# Antibody mutations at the surface of a PUB domain-containing protein

The target was a PUB domain-containing protein from *Emiliania huxleyi*. Its binding site spanned helices, short strands and adjoining loops, and the binder was an antibody Fv. No design was made or assayed, so all structures and binding effects were predictions.

Target sequence: MTEALRSHVRALRAESGEKFDAALDTCKTLLQNVLEQPDEAKFRTIRLGNAAFHQRLGQFPSGIALLRSLGFEDANAADGSPGGDGLPAYLALPASS

Starting antibody: VH: QVQLVQSGAEVKKPGSSVKVSCKASGGTFSDLSISWVRQAPGQGLEWMGWIFPYYGTTNYAQKFQGRVIITADESSNTAYMELNSLKSEDTAVYYCAKEAPGLPDPNVLGDGPIFDIWGQGTMVTVSS VL: DIVLTQTPLSLPVSLGDQASISCRSSQSLLDSDGNTYLHWYLQKPGQSPKLLIYKVSNRYSGVPDRFSGSGSGTDFTLKISRVEAEDLGVYFCSQSDDFGRVTFGAGTKLELK

Here is the predicted structure of the unmutated complex.
């Protein structure tokens, strides 16, 4: 585990409090899905407005930072359109990752 | 518990616009993913689009693309749906609904919305 | 778009009857993750829809166990083992995708004979 990854996990614990186990489990699940089915596009795209995702992980800034450190990038790829101003609708893991 | 309360009924002429409000209480508004769904009299339900107020991002059903604008005002905990260029076929009850959080399967992160809380509905009548 | 076809459109019953409502999808709803994102809502007269069953067979909180959902692929069924007066209304099946898009069936009206 890299030092940067350890730092994000530590910050996530501080931010999430009693929700930390759920947040970490969500991150593990997202990664496991990609590893087990690397060609499946649905597992490489996270809708930020997904209520389960937001409740468990996405509401925590360090949760988002953790996903970005693992290669997820901002996207408005519902149809490939560039986003509105600033904030993304999705996080996407490029296929080369 | 979250509650969604909508604005009152409206009567509109063809070619005009309507803006329906949906005020949330009993939760953190920016955390709610809000959809708009309509129902013509005696007809089924039709999803129009969603907004995620935390980022202000939206997605619209193709049928309504270019005519619908969904917005959110975090200061008033209110989402809005504006439908332009009204036709008689747009006569319907318009509902707002929120996506259910924390359903018991944490592995459904690519999952689409399941609506657990609905507003009371707003009747919009379009007639000459 | 995915089309959901419900049958019957009207289902007259007596209280205490078993009821069965069908929903057929124009294409398989089995997702690559092994889940099927097919849901059921009940709209009682004069009310907003209420969530009843999610992902084929899971009862939402507070839904009585006389409601059950089943099916796979393109064919799905909602069953009510003993219809009560509070069960009358219109039942909608719904599907959702990973971009947050939703479609509904046309509805099945459960009504007294």
């Amino acid at each position: 585990m890299t030092e940067a990854l350890r730092s994000h996990v530590r910050a996530l614990r501080a931010e999430s409090g009693e929700k930390f186990d759920a947040a970490l489990d969500t991150c593990k699940t997202l990664l496991q899905n990609v590893l087990e089915q690397p060609d499946e596009a649905k597992f490489r795209t996270i809708r930020l407005g997904n209520a389960a995702f937001h409740q468990r992980l996405g509401q925590f800034p360090s949760g988002i930072a953790l996903l970005r450190s693992l290669g997820f990038e901002d996207a408005n790829a519902a149809d490939g359109s560039p986003g509105g101003d600033g904030l993304p609708a999705y996080l996407a893991l490029p296929a080369s990752s | 518990q979250v509650q969604l309360v909508q604005s009152g009924a409206e009567v509109k002429k063809p070619g005009s616009s309507v803006k329906v409000s949906c005020k949330a209480s009993g939760g953190t508004f920016s955390d709610l993913s809000i959809s708009w769904v309509r129902q013509a009299p005696g007809q089924g339900l039709e999803w129009m689009g969603w907004i995620f107020p935390y980022y202000g991002t939206t997605n619209y059903a193709q049928k309504f693309q270019g005519r619908v604008i969904i917005t959110a005002d975090e200061s008033s905990n209110t989402a809005y749906m504006e439908l332009n260029s009204l036709k008689s076929e747009d006569t319907a009850v318009y509902y707002c609904a929120k996506e259910a959080p924390g359903l018991p399967d944490p592995n459904v992160l690519g999952d689409g919305p399941i609506f657990d809380i609905w507003g009371q509905g707003t009747m919009v009548t379009v007639s000459s | 778009d995915i089309v959901l076809t419900q049958t019957p459109l009207s289902l007259p019953v007596s209280l205490g009857d078993q009821a069965s409502i069908s929903c057929r999808s124009s294409q398989s709803l089995l997702d690559s993750d092994g889940n099927t994102y097919l849901h059921w809502y009940l709209q009682k007269p004069g009310q907003s829809p209420k969530l009843l069953i999610y992902k084929v067979s899971n009862r939402y909180s507070g839904v009585p166990d006389r409601f059950s959902g089943s099916g796979s692929g393109t064919d799905f069924t909602l069953k009510i083992s003993r219809v009560e007066a509070e069960d009358l209304g219109v039942y909608f099946c719904s599907q959702s995708d990973d971009f947050g898009r939703v479609t509904f069936g046309a509805g099945t009206k459960l009504e007294l004979k």

Residues were numbered sequentially along each chain. In the starting model, heavy-chain Asp31, Phe52 and Tyr54 gathered around target His54, while heavy-chain Trp50 and Glu99 engaged target Arg47. The first light-chain binding loop, CDR-L1, faced target Glu40, Lys42 and Phe43.

## Heavy-chain Y54E

Due to heavy-chain Y54E, the predicted interaction was severely undermined. Tyr54, in CDR-H2, had rested against target His54, and the mutant could not be placed reliably. A flexible, charged glutamate was probably a poor substitute for ring-to-ring packing.

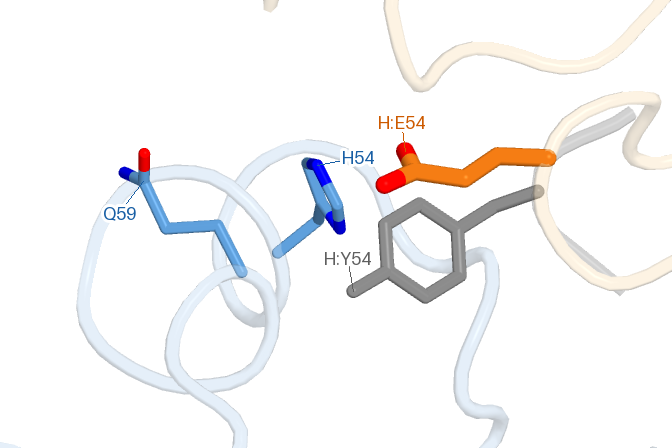
Heavy-chain Y54E beside target His54 and Gln59, with the old side chain gray, the new one orange and target residues blue. Dashes in these pictures mark polar contacts in a single prediction; only those that persist from model to model count as bonds in the text.

## Heavy-chain N107D

Heavy-chain N107D was expected to weaken binding. Asn107, in CDR-H3, had only grazed target Thr29, and no dependable complex emerged with aspartate. So slight a contact did not explain the loss.

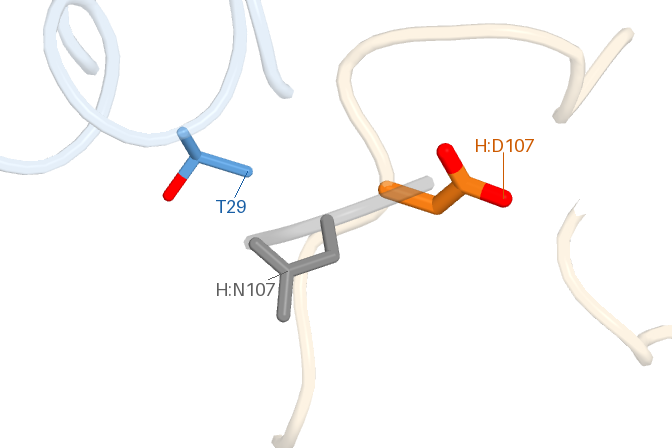
Heavy-chain N107D beside target Thr29.

## Heavy-chain Y54S

Introduced into the starting antibody, heavy-chain Y54S was a major setback for predicted binding. Serine removed the ring that had met target His54, and the binding geometry became uncertain. Since neutral and acidic replacements both fared badly, lost aromatic surface seemed a likelier cause than charge alone.

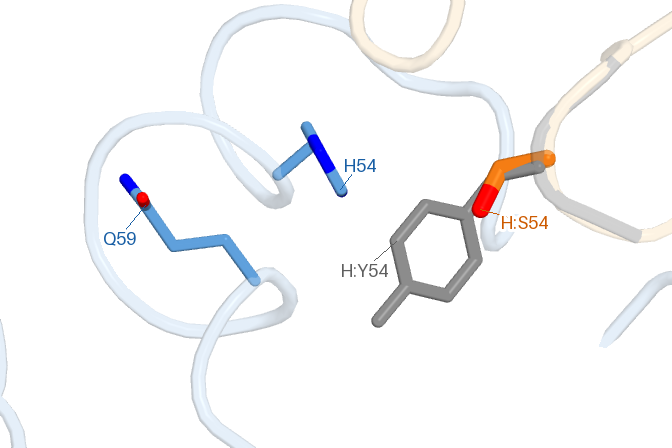
Heavy-chain Y54S with target His54 and Gln59.

## Heavy-chain D31Y and L109G

With heavy-chain D31Y and L109G together, the modelled interaction was greatly weakened. Asp31, in CDR-H1, had hydrogen-bonded to target His54, and Leu109, in CDR-H3, had packed against target Leu30. The mutant had no reliable placement, and the polar and hydrophobic contributions could not be separated.

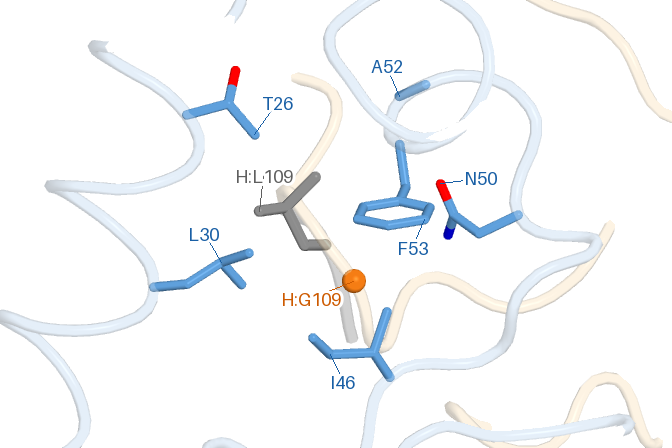
Heavy-chain L109G among target Leu30, Ile46 and Phe53.

## Light-chain D33L

Light-chain D33L was expected to improve binding. Asp33, in CDR-L1, had formed a salt bridge with target Lys42 and touched target Phe43. Leucine gave up the bridge, kept the Phe43 contact and reached target Gln37, against which light-chain Ser32 now also packed. Nonpolar surface beside the phenyl ring apparently outweighed the charge pair. This mutation was carried forward in the best design so far.

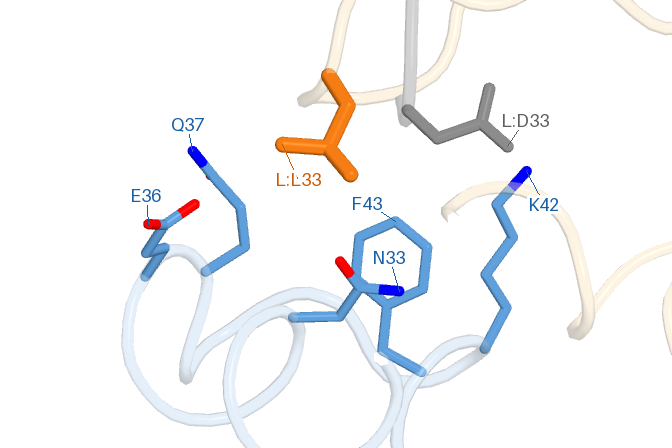
Light-chain D33L with target Gln37, Lys42 and Phe43.

## Heavy-chain G56Q and G112Q

Added to that design, heavy-chain G56Q and G112Q were a severe setback for computed binding. Gly56, in CDR-H2, had made no persistent target contact, and Gly112, in CDR-H3, had merely brushed target Arg47. No trustworthy complex was obtained. Either loop may have needed glycine's small size or backbone freedom.

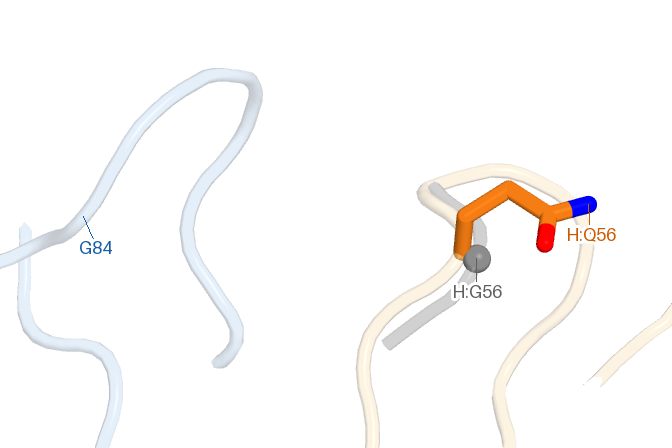
Heavy-chain G56Q near target Gly84.

## Heavy-chain G110D

Due to heavy-chain G110D, the predicted interaction was undermined. Gly110, in CDR-H3, had lain at the edge of target Lys42 and Thr45. Aspartate found no lasting partner despite the nearby lysine, and heavy-chain Pro101 lost its packing against target Ala51, suggesting that the loop had shifted.

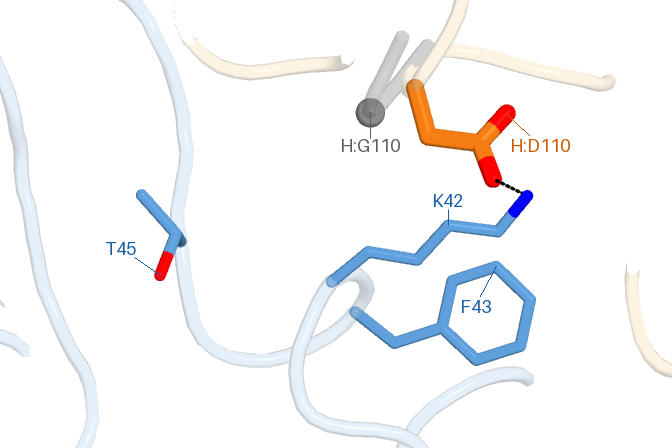
Heavy-chain G110D near target Lys42, Phe43 and Thr45.

## Light-chain S32D

Light-chain S32D was expected to weaken binding sharply. Ser32, in CDR-L1, had hydrogen-bonded to target Gln37 and Glu40, whereas the mutant's position was unresolved. Aspartate lacks serine's hydroxyl donor and was plausibly repelled by Glu40.

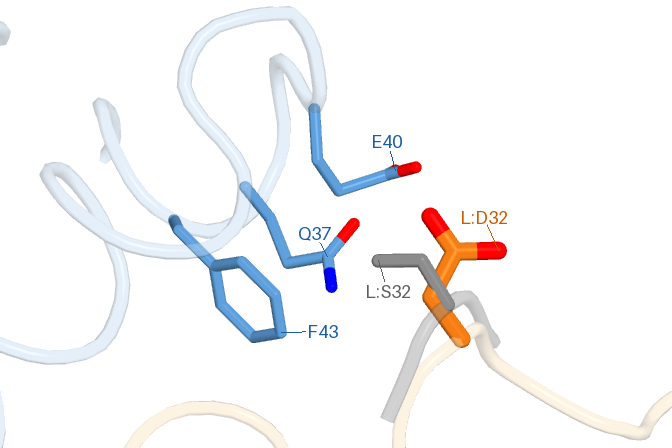
Light-chain S32D with target Gln37, Glu40 and Phe43.

## Heavy-chain D31M

Introduced into the best design so far, heavy-chain D31M was a large setback for predicted binding. Asp31 had both packed and hydrogen-bonded with target His54, and methionine yielded no convincing arrangement. The histidine appeared to favor a short, polar acceptor here.

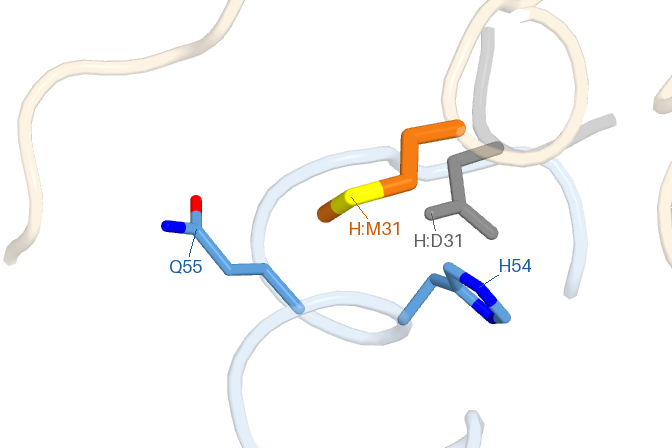
Heavy-chain D31M beside target His54 and Gln55.

## Heavy-chain P113E

Owing to heavy-chain P113E, the modelled interaction was badly undermined. Pro113, in CDR-H3, had made marginal contact with target Arg47. Although glutamate offered a complementary charge, the antibody could not be positioned with confidence. Proline may have mattered chiefly by constraining the loop.

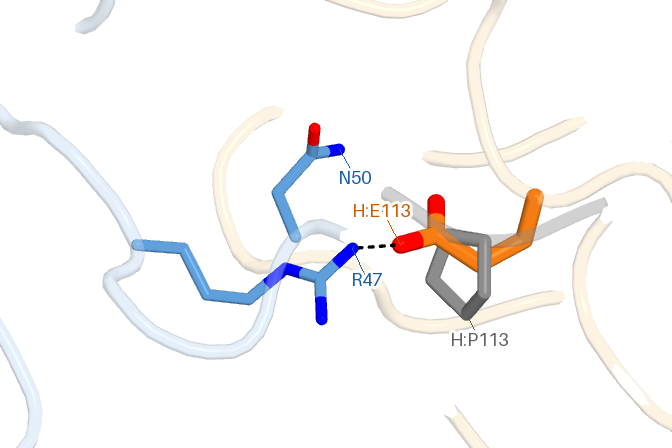
Heavy-chain P113E near target Arg47 and Asn50.

## Light-chain F99Q

Light-chain F99Q was expected to strengthen binding. Both residues at this CDR-L3 position packed against target Tyr90 and hydrogen-bonded to it through their backbone. Elsewhere, heavy-chain Thr57 gained contact with target Pro88, but the unchanged local contacts left the benefit largely unexplained. F99Q joined D33L in the best design so far.

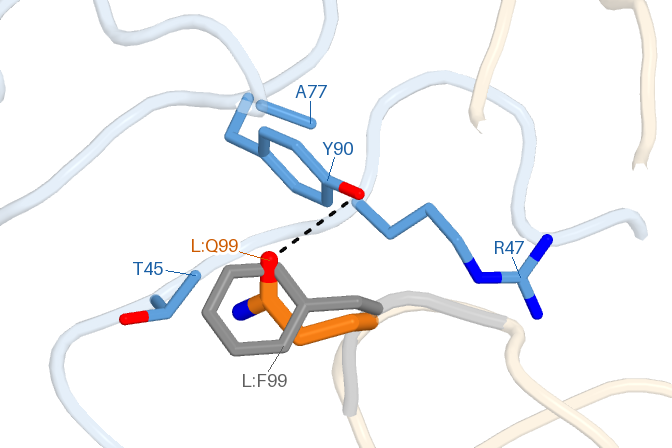
Light-chain F99Q with target Thr45, Arg47, Ala77 and Tyr90.

## Heavy-chain Y54E and P101V

Introduced together, heavy-chain Y54E and P101V were a major setback for computed binding. Tyr54 had packed against target His54 and hydrogen-bonded to the backbone of target Gln59. Glutamate made only a hydrogen bond to His54, and heavy-chain Tyr55 lost contact with target Pro88.

In CDR-H3, Val101 packed against target Ala51 and Gln55, which proline had scarcely reached, and heavy-chain Val108 gained contact with target Ala52. The earlier Y54E result suggested that removing the ring outweighed these additions.

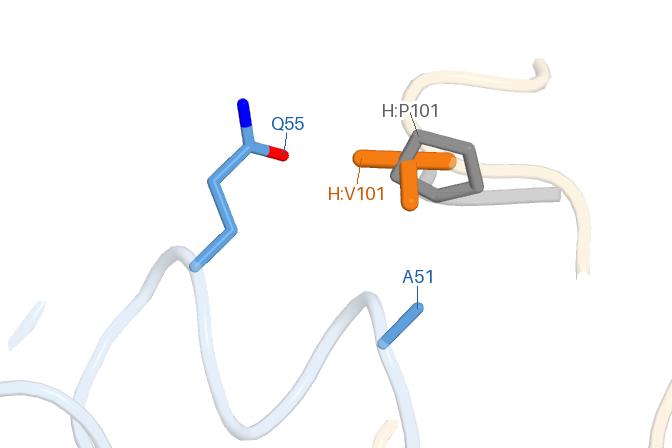
Heavy-chain P101V beside target Ala51 and Gln55.

## Heavy-chain T58Y

Due to heavy-chain T58Y, the predicted interaction was weakened. Thr58, in CDR-H2, had hydrogen-bonded to the backbone and side chain of target Ser81. Tyrosine instead lay against target Gly83 and Gly84, with a backbone hydrogen bond to Gly83. Contacts formed elsewhere, but heavy-chain Tyr55 and Thr57 lost their packing against target Pro88, as did heavy-chain Leu109 against target Phe53. The rearrangement apparently cost more than it returned.

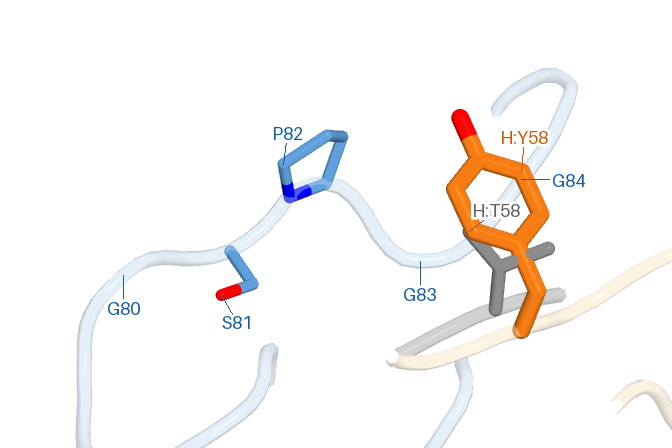
Heavy-chain T58Y along target Gly80 to Gly84.

## Heavy-chain F52K

Heavy-chain F52K was expected to weaken binding greatly. Phe52, in CDR-H2, had nestled against target Leu48, Gly49 and His54, and lysine gave no dependable model. Burying a charge on this patch, with no acidic partner among those residues, was probably unfavorable.

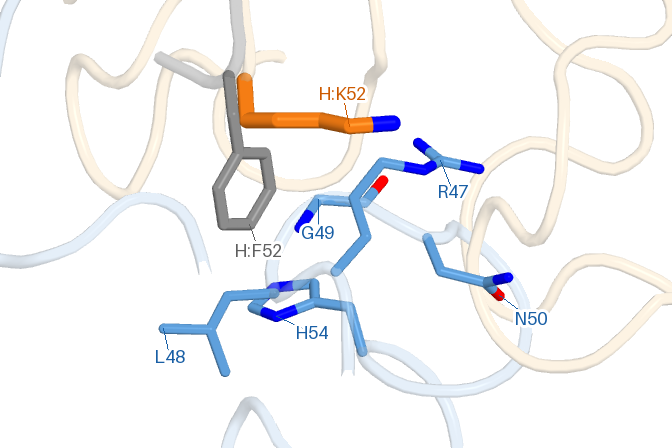
Heavy-chain F52K laid onto the earlier design's pose, with target Leu48, Gly49 and His54.

## Light-chain Q99Y

Placed in the best design so far, light-chain Q99Y was a setback for predicted binding. Tyrosine preserved glutamine's contacts with target Tyr90 and also reached target Ala78. Heavy-chain Glu99 gained packing against target Asn50, while heavy-chain Tyr55 lost it against target Pro88. Glutamine had now outperformed both aromatic residues, hinting that a slimmer, polar side chain suited this position.

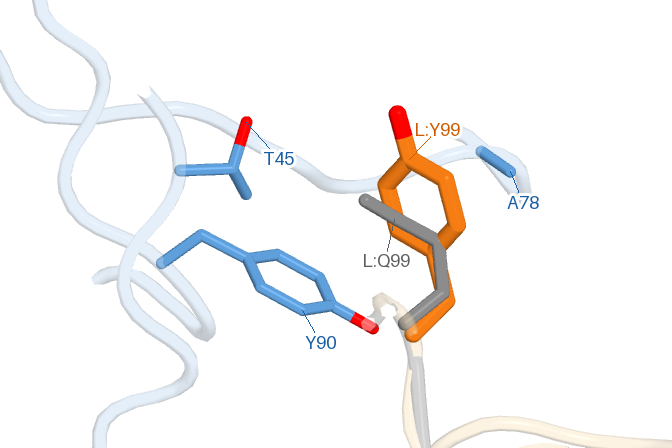
Light-chain Q99Y with target Thr45, Ala78 and Tyr90.

## Heavy-chain F52L and T58Y

Due to heavy-chain F52L and T58Y together, the modelled interaction was reinforced, and both were retained. Leu52 kept phenylalanine's contacts with target Gly49 and His54 but not Leu48. Tyr58 hydrogen-bonded to target Ser81 and packed against Gly80, giving up threonine's bonds to the Ser81 backbone. Heavy-chain Trp50 gained packing against target Gly49 and Ala89, and heavy-chain Ser33 bonded to the Gly49 backbone, although heavy-chain Tyr55 lost contact with target Pro88.

Because T58Y alone had been unfavorable, the smaller leucine may have let CDR-H2 settle so as to accommodate tyrosine. F52L was never examined alone, so it could also have been beneficial in its own right.

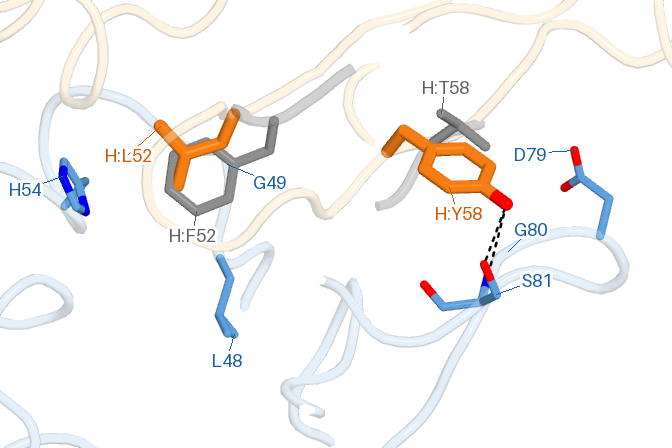
Heavy-chain F52L and T58Y with target Gly49, His54, Gly80 and Ser81.

## The resulting design and the target's preferences

The best design overall combined light-chain D33L and F99Q with heavy-chain F52L and T58Y. It was predicted to bind far better than the starting antibody, and its interface was modelled with confidence.

Final antibody: VH: QVQLVQSGAEVKKPGSSVKVSCKASGGTFSDLSISWVRQAPGQGLEWMGWILPYYGTYNYAQKFQGRVIITADESSNTAYMELNSLKSEDTAVYYCAKEAPGLPDPNVLGDGPIFDIWGQGTMVTVSS VL: DIVLTQTPLSLPVSLGDQASISCRSSQSLLDSLGNTYLHWYLQKPGQSPKLLIYKVSNRYSGVPDRFSGSGSGTDFTLKISRVEAEDLGVYFCSQSDDQGRVTFGAGTKLELK

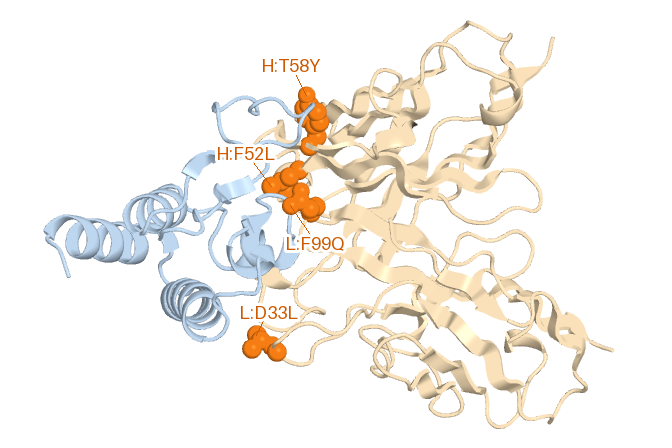
The final complex, with the target pale blue, the antibody pale orange and the mutated side chains as orange spheres.

Around target His54, the predictions favored a short hydrogen-bond acceptor at heavy-chain position 31, a hydrophobic residue at 52 and an aromatic ring at 54. Heavy-chain Tyr58 was favored only alongside Leu52. Heavy-chain Trp50 and Glu99 supplied packing and a salt bridge to target Arg47, and heavy-chain Leu109 covered target Leu30, Phe43 and Ile46, although none of these antibody residues was varied alone. On the light chain, the models preferred a small hydroxyl group at 32, leucine at 33 beside target Phe43, and glutamine over an aromatic residue at 99.

The predictions disfavored removing the ring at heavy-chain position 54, placing lysine at 52, and enlarging Gly56 and Gly112 together. They also disfavored every design that introduced an acidic residue, even near target Lys42 or Arg47.